The target is 4a-hydroxytetrahydrobiopterin dehydratase from Jeotgalibacillus.

Target sequence: MMKLSNEQIEERLSTLINWEINEKGEIEKEFIFDSYLSGIDFSGKVGNEAENKAHHPEITIQFKKVIIRSKTHDSDGLTEKDFSLAHAVERLYDY

Starting nanobody, numbered sequentially rather than by an antibody scheme: QVQLAETGGGLVQPGGARTLSCAASESVSSFFIVGWYRQAPGKPRELVAEIIGADFAVYGDSLKGRFTISRDNAANTVNLQMNNLAPEDTALYYCNAEMRVGLSIFEYWGQGTQVTVSS

Here is the predicted structure of the unmutated complex.
Amino acid sequence: MMKLSNEQIEERLSTLINWEINEKGEIEKEFIFDSYLSGIDFSGKVGNEAENKAHHPEITIQFKKVIIRSKTHDSDGLTEKDFSLAHAVERLYDY
Amino acid sequence: QVQLAETGGGLVQPGGARTLSCAASESVSSFFIVGWYRQAPGKPRELVAEIIGADFAVYGDSLKGRFTISRDNAANTVNLQMNNLAPEDTALYYCNAEMRVGLSIFEYWGQGTQVTVSS
């Protein structure tokens, strides 16, 4: 699985809503909720998608906020799997 | 609403090949994501392959380059070419698609088609 170039990363980011690259080179997005338990429920669904895709993000659960961060450890950067996961996460957030 | 119908499953000998096709009731070009998942008995569903946008393909780790996903706009299908099939590929294969309408995302699943690899 190949690490994406900067140009590929920019193209992939343009297909997502409000994802950014953080100082560690991860794609990252914050998700806001009306309750703490809604964030927990969301995090569980993200975990299930991560299992289905065999690609797992860092999930940080805070009060009424969940932060999702992803990169591909084996490639020391971002791959198509990071963006596949990000699209699944976006699908889960806004019913 | 949107309907997805898989064909091409069946019994296959080890080392064999098979193409799965997913026909859609909407133009396949209107789906932002199209893909295939599979689920073997007693195992969780796993990603086999998907195409995001025009040609951004992602494959599951366990395929070892044996499978190829393609979008055929002329036939209006999403196809999965499977080569060198082995018993571990035995599973129910599902077509999956996502349509983006503004900021809304709609997901669709087919009923599944069984692929059984036996000796």
């Amino acid at each position: 699985m190949m690490k994406l170039s900067n140009e590929q990363i920019e193209e992939r980011l343009s297909t997502l809503i409000n994802w950014e690259i953080n100082e560690k080179g991860e794609i990252e997005k914050e998700f806001i909720f009306d309750s703490y338990l809604s964030g927990i429920d969301f995090s569980g669904k993200v975990g299930n998608e991560a299992e289905n895709k065999a690609h797992h993000p860092e999930i940080t659960i805070q009060f009424k906020k969940v932060i999702i961060r992803s990169k591909t450890h084996d490639s020391d950067g971002l791959t198509e799997k990071d963006f596949s996961l990000a699209h699944a996460v976006e699908r889960l957030y806004d019913y | 609403q949107v309907q997805l119908a898989e064909t091409g499953g069946g019994l296959v000998q080890p080392g064999g090949a098979r193409t799965l096709s997913c026909a859609a009731s909407e133009s396949v070009s209107s789906f932002f994501i199209v893909g295939w998942y599979r689920q073997a008995p007693g195992k969780p569903r796993e990603l086999v392959a998907e195409i995001i946008g025009a040609d951004f393909a992602v494959y599951g780790d366990s395929l070892k380059g044996r499978f190829t996903i393609s979008r055929d706009n002329a036939a209006n299908t999403v196809n999965l070419q499977m080569n060198n099939l082995a018993p571990e590929d035995t599973a129910l294969y599902y077509c999956n698609a996502e349509m983006r309408v503004g900021l809304s995302i709609f997901e669709y699943w087919g009923q599944g088609t069984q692929v059984t690899v036996s000796s």

All structures and binding outcomes here are computed predictions, with no measured affinities behind them.

The first variant changes the binder's E to I at position 50 and I to Y at position 52, both in CDR2, and E to D at position 107 in CDR3. The calculation strongly disfavors it. In the starting design, our baseline, E50 forms a salt bridge with target K53 and a hydrogen bond to target S84, I52 rests against target S84 and H87, and E107 pairs with target R91. The variant has no reliable pose to inspect. Losing the charge at position 50 is a plausible cost, but any of the substitutions could contribute.

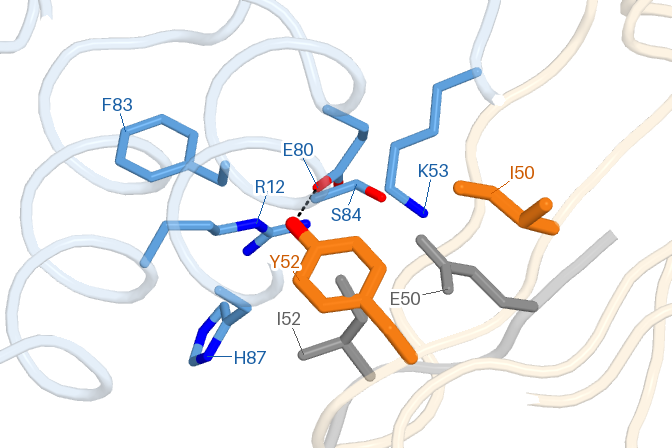
I to Y at position 52 and E to I at position 50, with old side chains gray, new ones orange, and target residues, including K53, S84 and H87, blue. In every panel, a dashed line is a polar contact in that particular model; the text counts only contacts that most of the models share.

Next come V to Y at position 58 in CDR2 and E to Q at position 107. This pair is also strongly disfavored, and the binder cannot be placed with confidence. In the baseline, V58 lies against target E80 and S84, where a tyrosine ring may be too bulky. Glutamine also gives up the salt bridge to target R91, and this variant cannot separate the two effects.

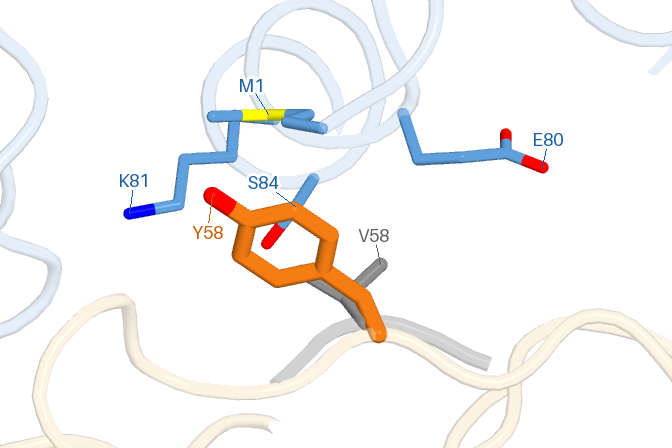
V to Y at position 58, laid onto the earlier design's pose beside target M1, E80, K81 and S84.

Changing I to L at position 52 and A to L at position 57, both in CDR2, is disfavored by the calculation. Binder L52 keeps the contact with target H87 but loses S84, while position 57 only grazes target E80 with either side chain. Leucine's different branching may fit less well at position 52 in this background, though that substitution is not isolated.

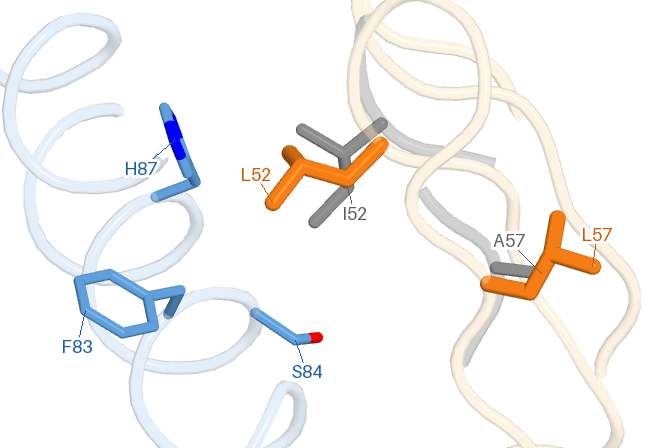
I to L at position 52 and A to L at position 57, with target F83, S84 and H87.

The following variant combines F to L at position 32 in CDR1, F to H at position 56 in CDR2 and L to I at position 103 in CDR3. It is disfavored relative to the baseline. Binder F32 leans on target T15 and H87, whereas L32 only brushes H87. Binder H56 keeps target R12 and E80 and adds a hydrogen bond to R12, but loses F83. Position 103 trades a faint contact with target I17 for a fuller one with Y95.

Elsewhere, binder R100 gains target I17, but binder I52, V58 and I105 lose some packing, and E107 ends up near the like-charged target E49. These scattered costs seem to outweigh the gains.

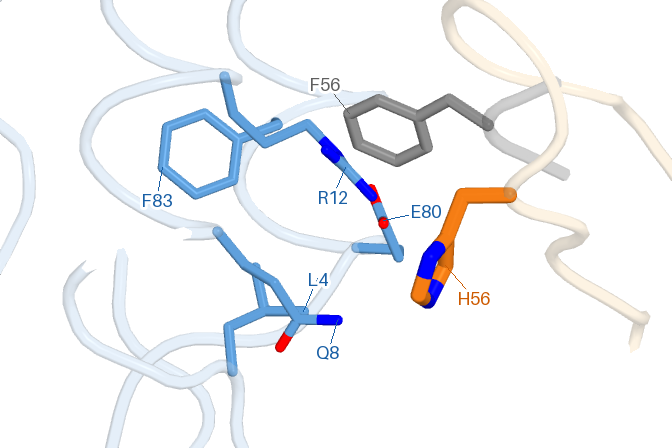
F to H at position 56, among target residues including R12, E80 and F83.

With I to V at position 52 and R to K at position 100 in CDR3, the design is strongly disfavored. No dependable pose emerges, although both substitutions look conservative. Valine shortens a side chain that reaches target S84 and H87, and lysine may not reproduce arginine's hydrogen bond to the backbone of target T15. Either could matter.

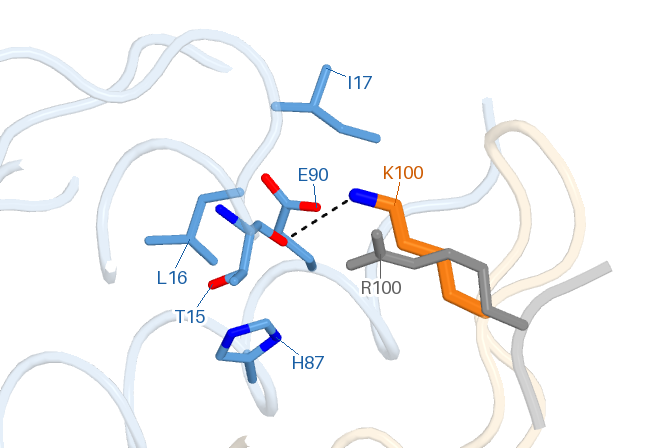
R to K at position 100, with target T15, L16, I17, H87 and E90.

Two CDR3 substitutions follow, E to D at position 98 and E to Q at position 107. The calculation favors this variant, and both are carried into the new baseline. Beforehand, both glutamates form salt bridges with target R91. Afterwards, the shorter D98 keeps its bridge, while neutral Q107 lies along the arginine and hydrogen-bonds to it. Binder F32 loses target T15.

One acid and one amide may suit this arginine better than two acids that repel each other. Since Q107 is acceptable here, tyrosine at position 58 becomes the likelier problem in the earlier pair.

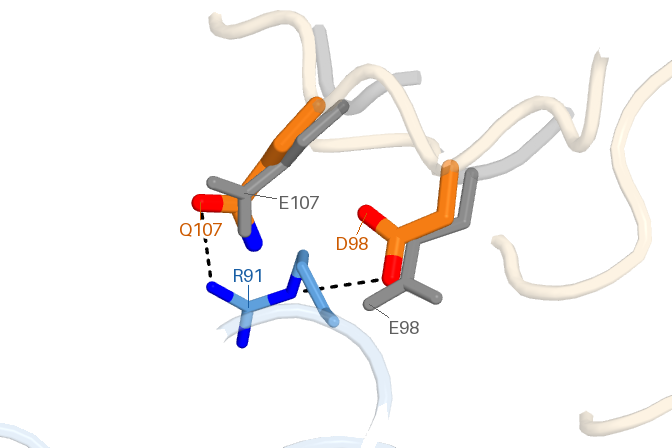
E to Q at position 107 and E to D at position 98, around target R91.

From this baseline, F to L at position 56 together with D back to E at position 98 is strongly disfavored. Binder E98 still bridges to target R91 and regains its packing there. Binder L56 retains target R12 and E80 but no longer reaches F83. Histidine loses the same contact, which suggests that the phenyl ring fills this site better, although the reversal at position 98 may share the cost.

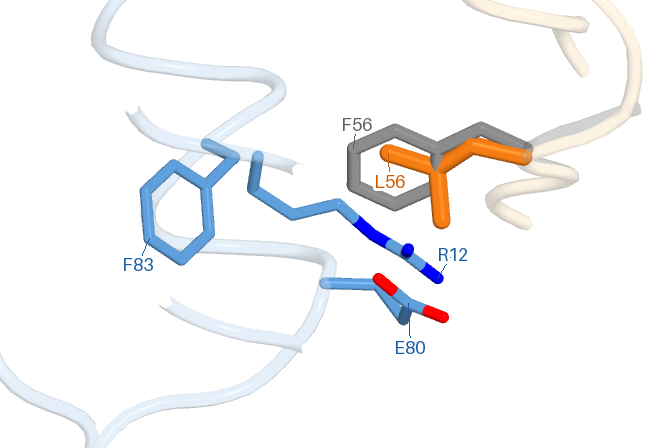
F to L at position 56, beside target R12, E80 and F83.

Another variant pairs F to W at position 32 with L to I at position 103, and the calculation disfavors it. Position 32 contacts target H87 before and after, and position 103 likewise stays against target Y95. The contacts do not explain this result.

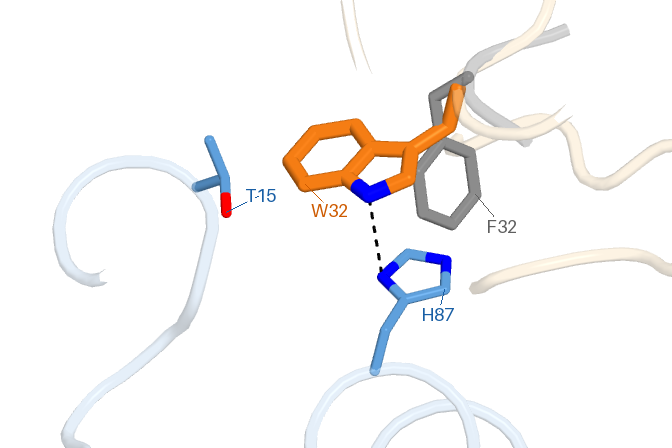
F to W at position 32, with target T15 and H87.

In CDR3, L to T at position 103 plus I to V at position 105 is neither favored nor disfavored, so the baseline stands. Binder T103 only skims target Y95, where leucine makes fuller contact, and V105 keeps target R91 while losing E90. The packing given up by these smaller side chains appears to matter little.

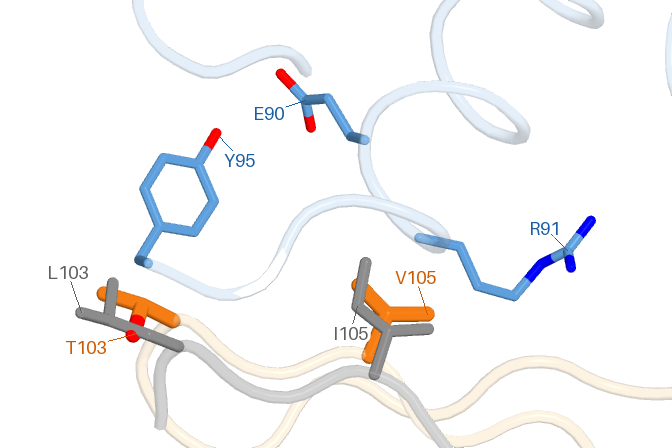
I to V at position 105 and L to T at position 103, near target E90, R91 and Y95.

Next are E to Q at position 50, F to Y at position 56 and L to Y at position 103. The calculation strongly disfavors the combination and gives no trustworthy pose. Glutamine could still form hydrogen bonds, but it cannot replace the salt bridge from binder E50 to target K53. The tyrosines also add a hydroxyl near target R12, E80 and F83, and bulk near target Y95. Suspicion again falls on the lost charge, without proof.

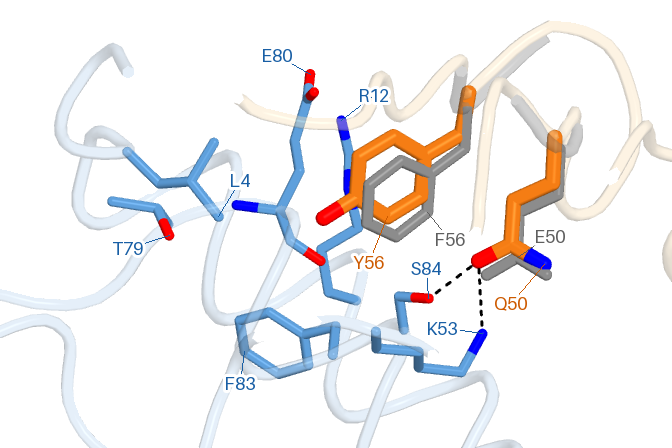
F to Y at position 56 and E to Q at position 50, with target residues including R12, K53, E80, F83 and S84.

Substituting Y to D at position 59 in CDR2 and L to S at position 103 gives a disfavored variant. Position 59 goes from a glancing contact with target K81 to a backbone hydrogen bond with it, while S103 hardly reaches target Y95. The threonine variant tolerates a similar loss at Y95, so removing the binder's tyrosine may be the costlier change, but the contacts do not show why.

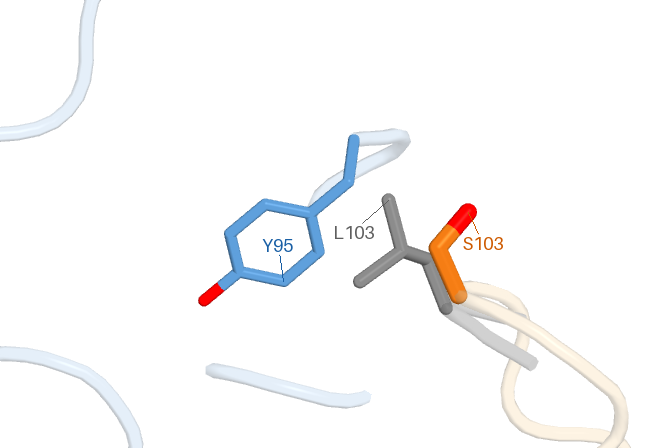
L to S at position 103, next to target Y95.

The next pair is G to P at position 53 in CDR2 and S to K at position 104 in CDR3. It is favored by the calculation and becomes the baseline. Neither original residue has a persistent contact with the target. Now P53 sits against target T15 and H87, and K104 forms a salt bridge with target D94. Binder I52 also gains target F83, and binder F56 gains target E11.

Proline adds nonpolar surface and may steady the loop by restricting its backbone, while lysine has the length and charge to reach a previously unused acid. Their separate contributions are unknown.

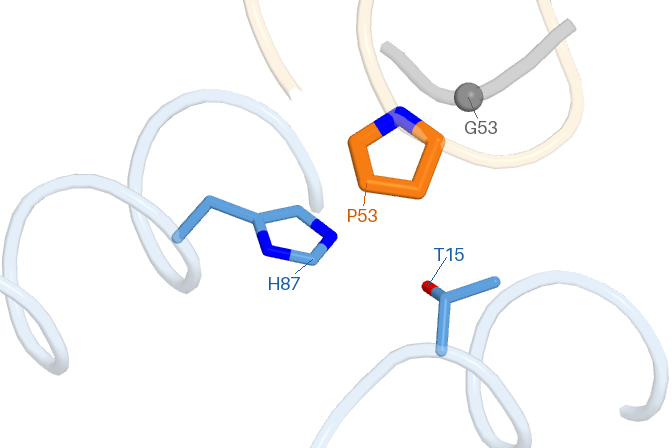
G to P at position 53, with target T15 and H87.

Combining I to V at position 33 in CDR1 with I to L at position 52 leaves the calculation essentially indifferent, and the baseline is kept. Binder V33 loses isoleucine's contact with target H87. Meanwhile L52 picks up H87 in addition to target F83 and S84, which I52 touches in this baseline. The changes may offset each other, or both may simply be mild.

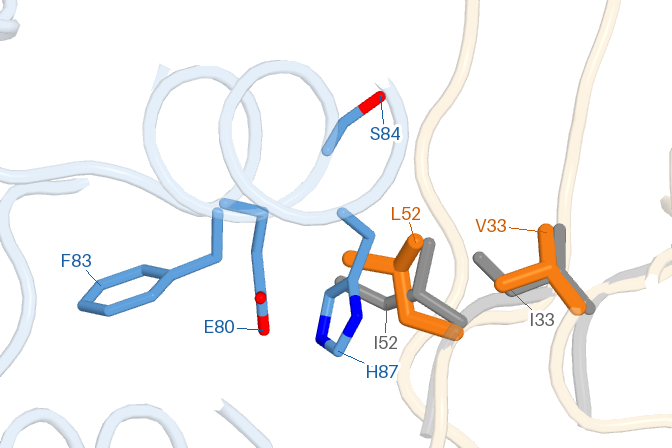
I to L at position 52 and I to V at position 33, with target E80, F83, S84 and H87.

A variant with V to M at position 58 and I to H at position 105 is strongly disfavored. Binder V58 nestles against target E80, K81 and S84, but M58 keeps only E80, and binder I52 loses target F83. Position 105 stays against target R91. Together with the earlier tyrosine result, this suggests that position 58 suits a compact side chain, though a cost from histidine cannot be excluded.

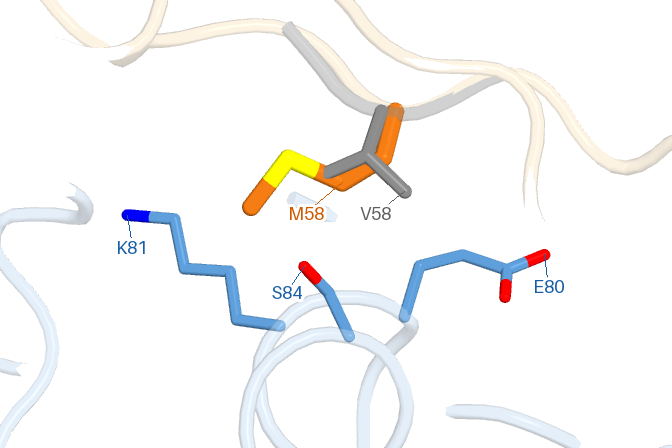
V to M at position 58, beside target E80, K81 and S84.

Then come I to V at position 33, A to G at position 54 in CDR2 and A to L at position 57. The calculation favors the set, and all three enter the baseline. Binder V33 again loses target H87. Position 54 goes from brushing target E11 and T15 to brushing only T15, L57 makes marginal contact with target E80, and binder L103 loses its packing against target Y95.

These contacts do not explain the gain. Glycine might ease the backbone next to the binder's P53, but that is conjecture.

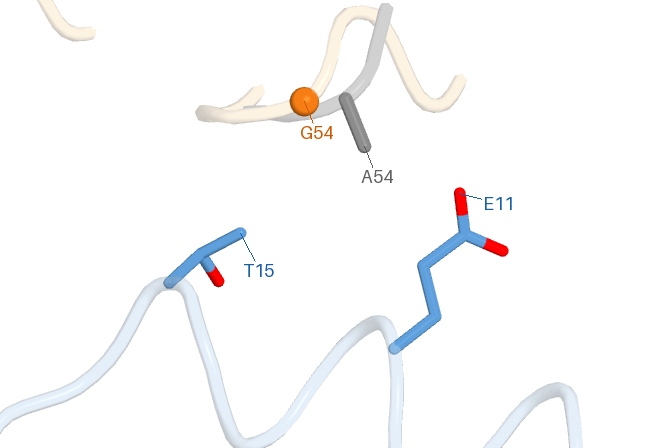
A to G at position 54, near target E11 and T15.

Changing E to M at position 50 and L to F at position 57 is strongly disfavored by the calculation. Binder M50 still lies against target K53 and S84, but makes neither glutamate's salt bridge nor its hydrogen bond. Position 57 remains at the fringe of target E80. The lost polar interactions are the likeliest cause, consistent with the other variants that replace E50.

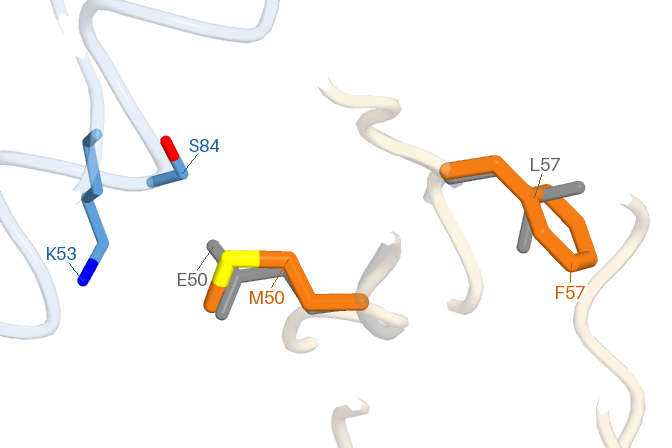
E to M at position 50 and L to F at position 57, with target K53 and S84.

The best design is therefore the baseline carrying V33, P53, G54, L57, D98, K104 and Q107. The calculation strongly favors it over the start, and its interface is confidently predicted.

Final sequence: QVQLAETGGGLVQPGGARTLSCAASESVSSFFVVGWYRQAPGKPRELVAEIIPGDFLVYGDSLKGRFTISRDNAANTVNLQMNNLAPEDTALYYCNADMRVGLKIFQYWGQGTQVTVSS

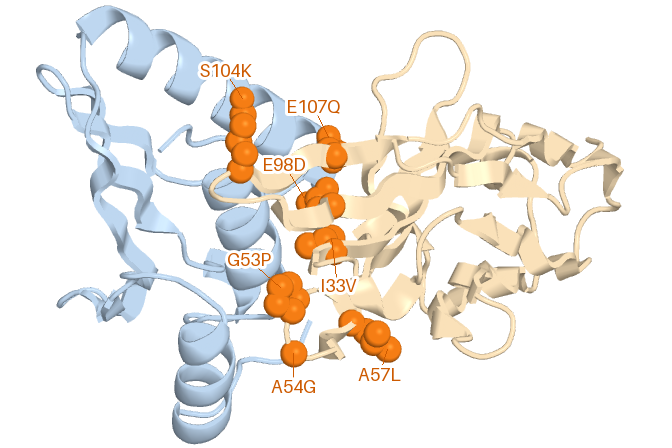
The whole final complex, with the target pale blue, the binder pale orange and side chains that differ from the start as orange spheres.

Against this target, the predictions favor a closely fitted CDR2 surrounded by matched charges. Binder I52 and P53 cover target T15, F83, S84 and H87 with nonpolar surface. A phenyl ring at position 56 ends up against target E11 and R12, and compact V58 fits against target E80, K81 and S84. Position 50 appears to need an acid for target K53 and S84. In CDR3, the favored arrangement surrounds target R91 with acidic D98, neutral polar Q107 and aliphatic I105, while positive K104 meets target D94.

The framework contributes too, though these positions are never varied: Y37 hydrogen-bonds to target K53, L47 makes a backbone hydrogen bond with target N52, and D61 bridges to target K81.

The predictions argue against removing the charge at position 50, enlarging position 58 or replacing F56, while CDR3 packing against target E90 and Y95 looks dispensable. Every variant carries several substitutions, so these preferences for individual positions remain inferences.